# Reading a nanobody interface with Lsm3

Target, the U6 snRNA-associated Sm-like protein Lsm3 from Anaeramoeba flamelloides: MTFNQPLDLVGLCLGEEVLVKLRGNREVQGILTSYDEHTNLLITKAKETAISVTVDPNTNEEIEERTTRSIPSLFVRGDLVIIIAPPKVKQM

Starting nanobody: QVQLQESGGGLVQAGGSLRLSCAASGTFDTGSPMGWYRQAPGKEREFVATISSGGRTKYADSVKGRFTISRDNAKNTVYLQMNSLKPEDTAVYYCAVIPALDIARNRLSLYWGQGTQVTVSS

Structure prediction before any mutation:
């Protein structure tokens, strides 16, 4: 196959629901409305989830908190993008 | 990991039809797009068609109106109905699953089948 880079396949996601993993323990789920060669994204009907993880010093357990907000139209800088995936990714 | 098994290739005369199948097994996200690509001798592998789990389709211009992709999510199987075949459709056809795109590492994690030969004679 001649696909050497992830950017070559992002166009297949245009108009589709995507899950975008961002730096800073954030995720955005919504419709990929446009993108450019630098992977800057326009996500509509976006739901942004911030993930906060703390460790209980007594039990050494990880405690994960998730906060979500809805954003009708969200511009995502390409340098923040880690992964673009379908909404239910099981394995990489 | 995913295993992909293509079938349905063969020799056919121009104007004929073939139906390709690709069964996916193993561990993968059923929400992943699946698709077909092809590679003719001496040419680069090219996009043919894709289908999302929700049924949205995209086609290469060279096959629009002649090829139809469909998907049975219960069987994790994608199909390519190829009608009005032409000699230029001769190629090895590959099935693919596109689970996730690693932008930060610039790594492509595609799952490929072994390919099935389609030969269209005049």
């Amino acid at each position: 196959m001649t696909f050497n880079q992830p950017l070559d396949l992002v166009g297949l996601c245009l108009g589709e629901e995507v899950l975008v993993k961002l730096r800073g323990n954030r995720e955005v789920q919504g419709i990929l409305t446009s993108y450019d060669e630098h992977t800057n994204l326009l996500i509509t009907k976006a739901k942004e989830t911030a993930i906060s993880v703390t460790v209980d010093p007594n039990t050494n357990e990880e405690i994960e908190e998730r906060t979500t907000r809805s954003i009708p139209s969200l511009f995502v800088r390409g340098d923040l993008v880690i992964i673009i995936a379908p909404p239910k990714v099981k394995q990489m | 990991q995913v295993q992909l098994q293509e079938s349905g290739g063969g020799l056919v005369q121009a104007g004929g039809s073939l139906r390709l199948s690709c069964a996916a097994s193993g561990t993968f996200d059923t929400g992943s797009p699946m698709g077909w690509y092809r590679q003719a001798p001496g040419k680069e592998r090219e996009f043919v068609a894709t289908i999302s789990s929700g049924g949205r389709t995209k086609y290469a211009d060279s096959v629009k109106g002649r090829f139809t992709i469909s998907r049975d999510n219960a069987k994790n199987t994608v199909y390519l109905q190829m009608n009005s075949l032409k000699p230029e459709d001769t190629a090895v056809y590959y099935c693919a699953v596109i689970p996730a795109l690693d932008i930060a590492r610039n790594r492509l994690s595609l799952y490929w089948g072994q390919g099935t030969q389609v030969t269209v004679s005049s």

The site includes a target helix bearing L9, V10 and L12, the N-terminal segment from F3 to P6, and a strand from I82 to A85 leading into a proline-rich tail. The nanobody's CDR3 pairs with that strand and covers target L9, CDR2 meets target L12 and E16, CDR1 touches target P86, and the framework rests against target F3.

Each chain is numbered sequentially, without an antibody numbering scheme. All structures and outcomes here are computed predictions, and no binding was measured.

## Round 1

Problem: What follows from changing the binder's D to Y at position 29, in CDR1?

Solution: Predicted affinity stays about level, so the starting design stands. The aspartate only grazes target K88 and V89, whereas tyrosine lies against P86, P87 and K88. Aromatic rings often suit proline, but this added contact brings no clear gain.

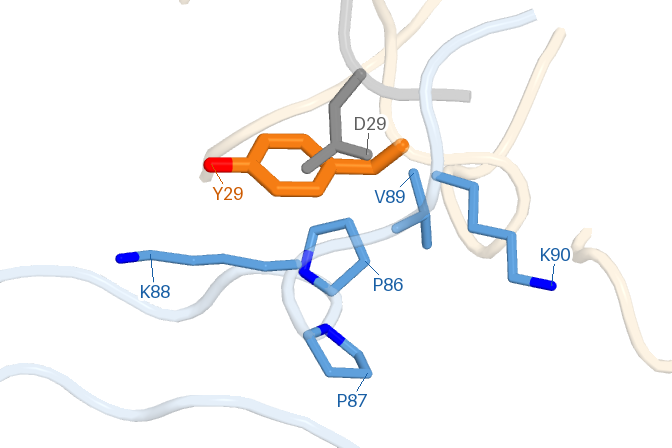
D to Y at position 29, with the old side chain gray, the new one orange, and target P86, P87, K88, V89 and K90 blue. In every panel, a dashed line is a polar contact in that particular model; a bond that most other predictions lack is treated as absent in the text.

## Round 2

Problem: How do G to R at position 31 (CDR1) and K to L at position 58 (CDR2) fare together?

Solution: The pair comes out ahead in the prediction and is kept. Binder R31 rests on target P86 and P87, where glycine offers almost nothing. Position 58 loses hydrogen bonds to the backbone of target L12 and L14 but now packs against F3 and L9 as well as L12. Leucine plausibly suits this nonpolar patch, though neither change is tested alone.

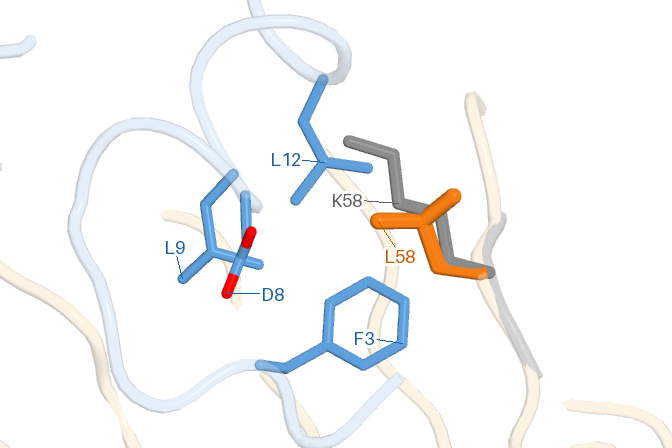
K to L at position 58 near target F3, D8, L9 and L12, with the old binder overlaid on the new pose.

## Round 3

Problem: What does D to S at position 29 do?

Solution: It is predicted to be helpful and joins the best design so far. Aspartate only skims the target's tail, while serine sits against P86 and hydrogen-bonds to the backbone of P87. A small hydroxyl group may settle there more easily than a carboxylate.

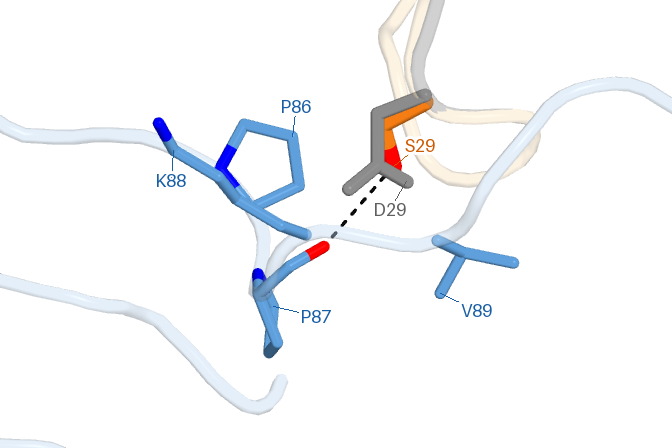
D to S at position 29 beside target P86, P87, K88 and V89.

## Round 4

Problem: What happens with S to T at position 29 and L to A at position 108, in CDR3?

Solution: Predicted affinity decreases sharply, and both are dropped. Threonine loses serine's hold on target P86 and P87. Alanine makes a backbone hydrogen bond with target N4 but gives up leucine's packing across N4, Q5, P6 and L9. Either loss could contribute.

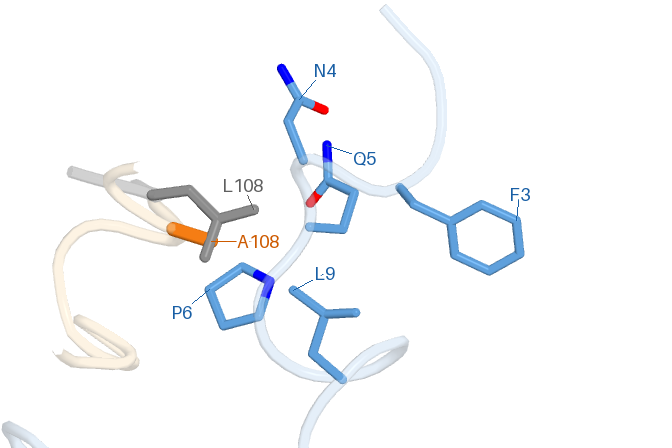
L to A at position 108 with target F3, N4, Q5, P6 and L9.

## Round 5

Problem: Within CDR2, what comes of S to Y at position 52 and L to I at position 58?

Solution: This variant is far inferior by the score and is set aside. Tyrosine keeps serine's contact with target L12, bonds to its backbone and reaches E16. Isoleucine merely brushes L12, where leucine covers target F3, L9 and L12. The pose also shifts, and binder F47 leaves target F3, suggesting that the added bulk or altered branching fits poorly.

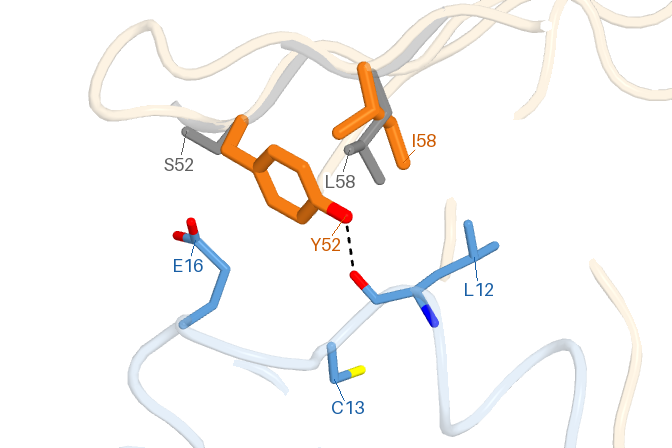
S to Y at position 52 and L to I at position 58 near target L12, C13 and E16, with the old binder overlaid on the new pose.

## Round 6

Problem: How does T to S at position 30, in CDR1, turn out?

Solution: It is predicted to be harmless, without enough benefit to be kept. Threonine lightly touches target V89 and Q91, while serine contacts M92, and binder S52 slips off target L12. The methyl group appears dispensable.

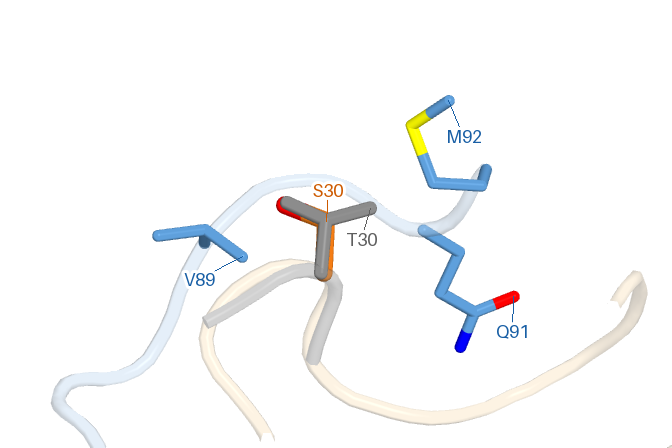
T to S at position 30 with target V89, Q91 and M92.

## Round 7

Problem: What is the effect of S to A at position 52 with L to D at position 58?

Solution: The pair is predicted to be very harmful and is discarded. Alanine retains little of serine's contact with target L12, and aspartate makes no lasting contact where leucine meets F3, L9 and L12. A charge is costly to bury among nonpolar groups, which may explain part of the decline.

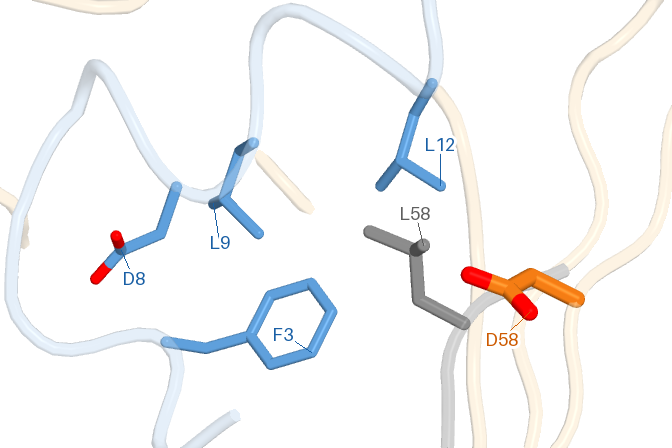
L to D at position 58 with target F3, D8, L9 and L12.

## Round 8

Problem: Where do P to L at position 33 (CDR1) and P to V at position 99 (CDR3) leave the design?

Solution: Predicted affinity increases, and both carry forward. Binder P33 touches target L12, whereas leucine spans L9 and L12, plausibly covering more of the helix's hydrophobic face. Position 99 stays at the fringe of target A85 and P86. Replacing proline also frees the backbone, so either change could matter.

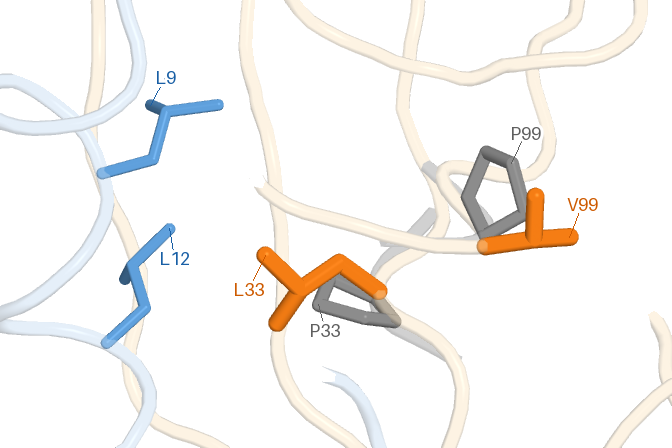
P to L at position 33 and P to V at position 99, with target L9 and L12.

## Round 9

Problem: What results from R to L at position 56 (CDR2) and A to H at position 104 (CDR3)?

Solution: The variant roughly ties with the best design so far and is not adopted. Leucine keeps arginine's contact with target L12 but loses the packing and hydrogen bond at L14. Histidine preserves alanine's contacts with target I82 and adds a hydrogen bond to R23. Gain and loss may cancel.

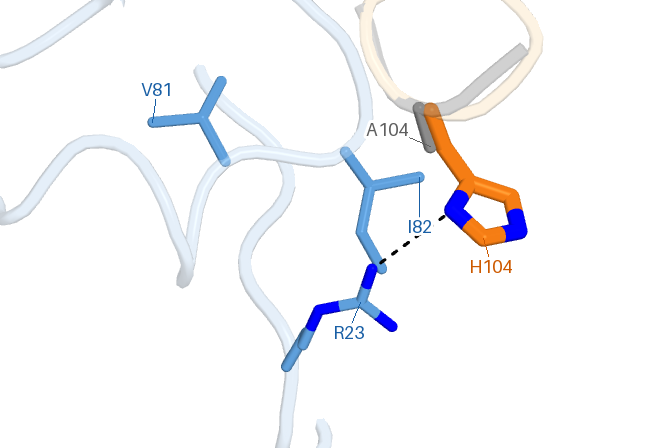
A to H at position 104 with target R23, V81 and I82.

## Round 10

Problem: In CDR3, how do A to L at position 100 and L to V at position 101 perform?

Solution: They come out far behind in the prediction, and neither stays. Position 100 goes from a glancing touch to packing against target I83. Valine at 101 keeps the backbone bond to target I84 and contact with P6, but loses packing against L9, V10 and I84. It is probably too short for this hollow, although the larger neighbor may share responsibility.

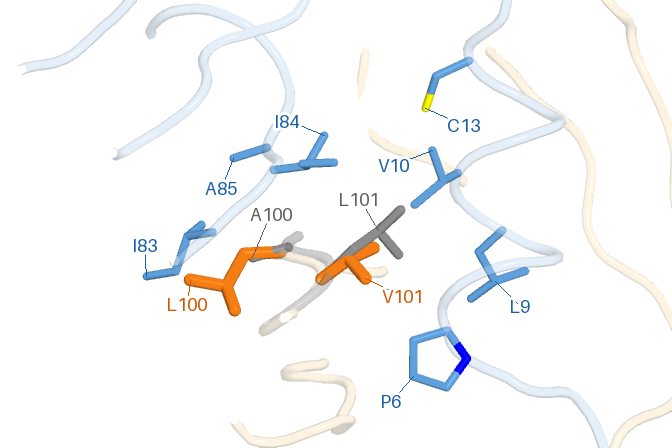
A to L at position 100 and L to V at position 101, with target P6, L9, V10, I83 and I84.

## Round 11

Problem: What about D to L at position 102 and N to L at position 106, also in CDR3?

Solution: Predicted affinity hardly moves, so neither is retained. Binder L102 rests on target I83, which aspartate scarcely reaches, while L106 largely gives up asparagine's contact with target Q5. Extra hydrophobicity here seems to offer no net advantage.

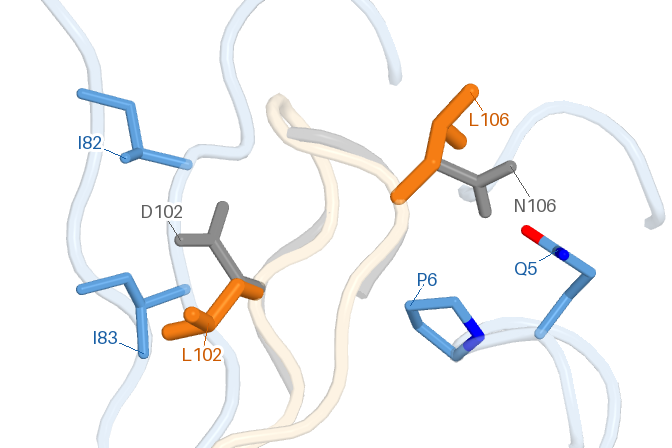
D to L at position 102 and N to L at position 106, with target Q5, P6, I82 and I83.

## Round 12

Problem: How does the design respond to S to F at position 29 and S to P at position 32, in CDR1?

Solution: The pair is about equal by the score and is not taken up. Phenylalanine lies against target P86 and K88 but lacks serine's hydrogen bond to P87. Position 32 remains barely in reach of target P86. Binder F28 and T30 gain backbone bonds to target V89 and P87, respectively, which may compensate.

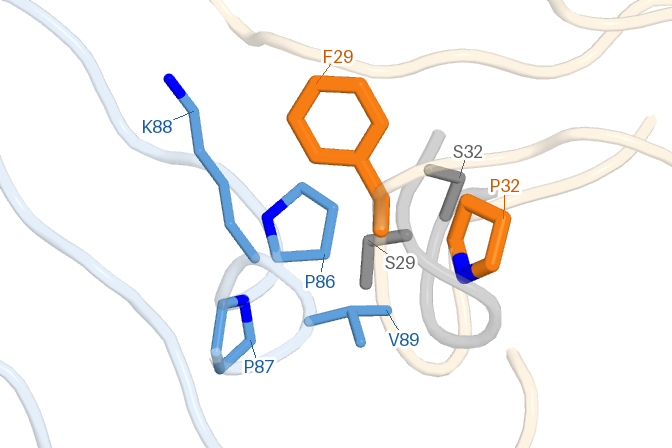
S to F at position 29 and S to P at position 32, with target P86, P87, K88 and V89.

## Round 13

Problem: What follows from F to L at position 28 (CDR1) and A to G at position 100?

Solution: The combination is predicted to be harmful and is rejected. Position 28 loses its faint touch on target V89 and Q91, and position 100 remains marginal beside the strand, so direct contacts explain little. The effect may be indirect, since binder S29 and R31 lose contacts with the target's tail, although others form nearby.

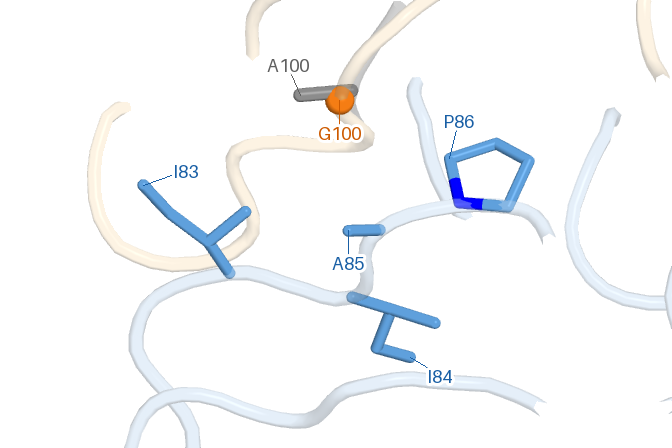
A to G at position 100 with target I83, I84, A85 and P86.

## Round 14

Problem: How do G to V at position 26 (CDR1) and L to Y at position 108 compare with the best design so far?

Solution: They come out behind in the prediction and are left out. Valine loses glycine's slight contact with target Q91 and M92. Tyrosine keeps target P6 and L9 and trades N4 for F3 and Q5, while binder S29 loses its bond to target P87. The contacts do not single out a cause.

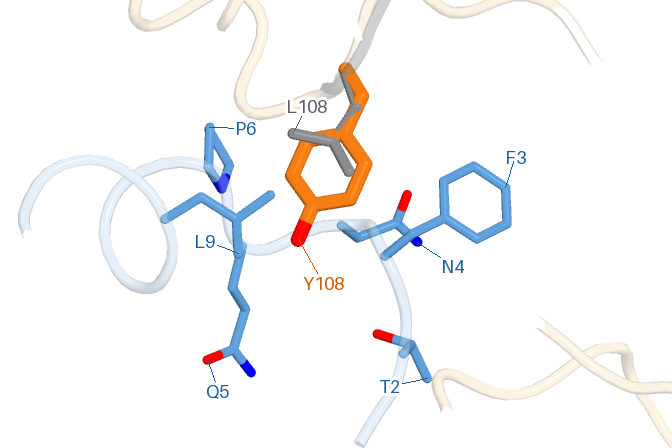
L to Y at position 108 with target F3, N4, Q5, P6 and L9.

## Round 15

Problem: What do I to L at position 103 and L to P at position 108 do in CDR3?

Solution: Predicted affinity decreases, so both are undone. Leucine at 103 preserves isoleucine's contacts with target T39, V81, I82 and I84 and adds P6. Proline holds target L9 but loses N4 and P6, and binder L101 stops packing against target I84. Proline's short reach and rigid backbone may be responsible, or the new shape at 103 may disturb its neighbors.

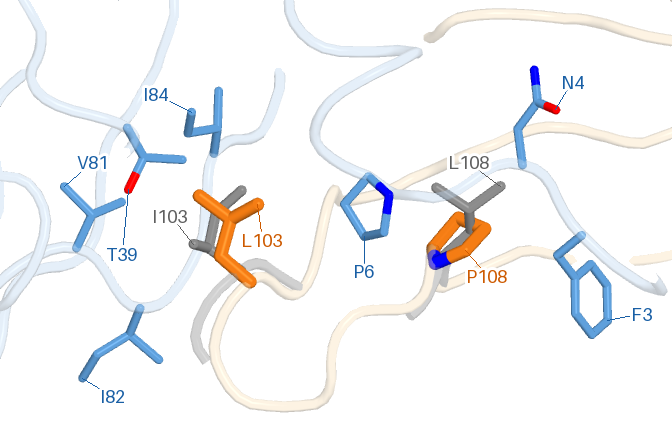
I to L at position 103 and L to P at position 108, with target N4, P6, T39, V81, I82 and I84.

## Round 16

Problem: What happens with L to F at position 101 and I to V at position 103?

Solution: The result is inferior by the score and is not kept. Phenylalanine retains leucine's partners and adds target C13, while valine meets the same residues as isoleucine. The contacts leave the decline unexplained, though a crowded ring or a looser valine is conceivable.

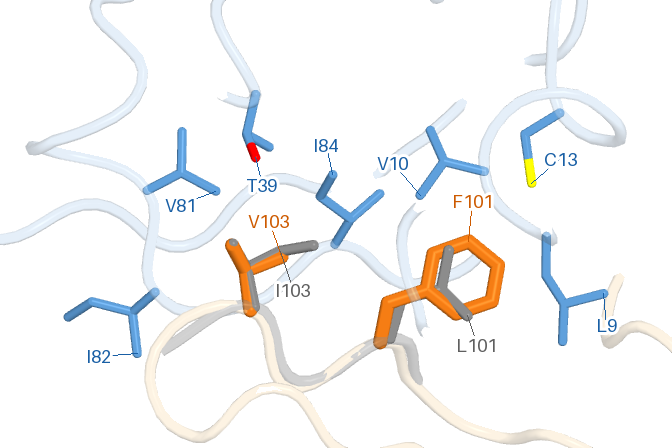
L to F at position 101 and I to V at position 103, with target L9, V10, C13, T39, V81, I82 and I84.

## The resulting design and its lessons

The overall best comes from round 8 and is far superior to the start by the score. It carries the new residues S29, R31, L33, L58 and V99.

Its sequence: QVQLQESGGGLVQAGGSLRLSCAASGTFSTRSLMGWYRQAPGKEREFVATISSGGRTLYADSVKGRFTISRDNAKNTVYLQMNSLKPEDTAVYYCAVIVALDIARNRLSLYWGQGTQVTVSS

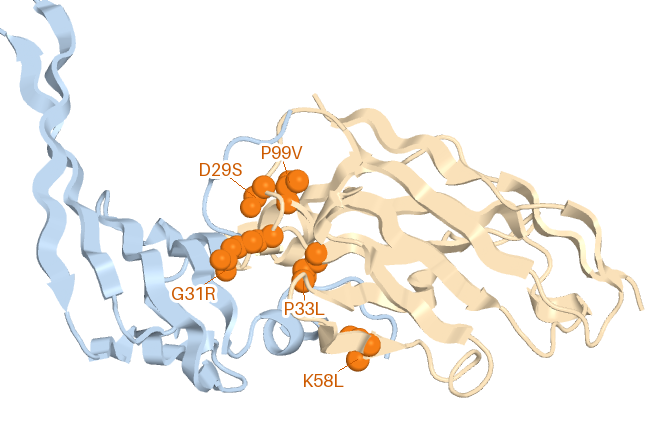
The final complex, with the target pale blue, the binder pale orange and side chains that differ from the start as orange spheres.

The predictions favor hydrophobic cover over target F3, L9 and L12, supplied by binder L33, F47 and L58. They also favor a CDR3 that pairs its backbone with target I82 and I84, with binder L101 against the helix, I103 against target T39, V81 and I84, and L108 over the N-terminal segment. Beside the target's tail, binder S29 is preferred to aspartate and R31 adds packing, while aromatic rings at 29 bring no clear gain.

The predictions argue against isoleucine or aspartate at binder position 58, against reshaping 101, 103 or 108, and against trimming 28 and 100 together. Each of these warnings rests on paired changes, but together they suggest that this target wants nonpolar side chains of a particular length and branching.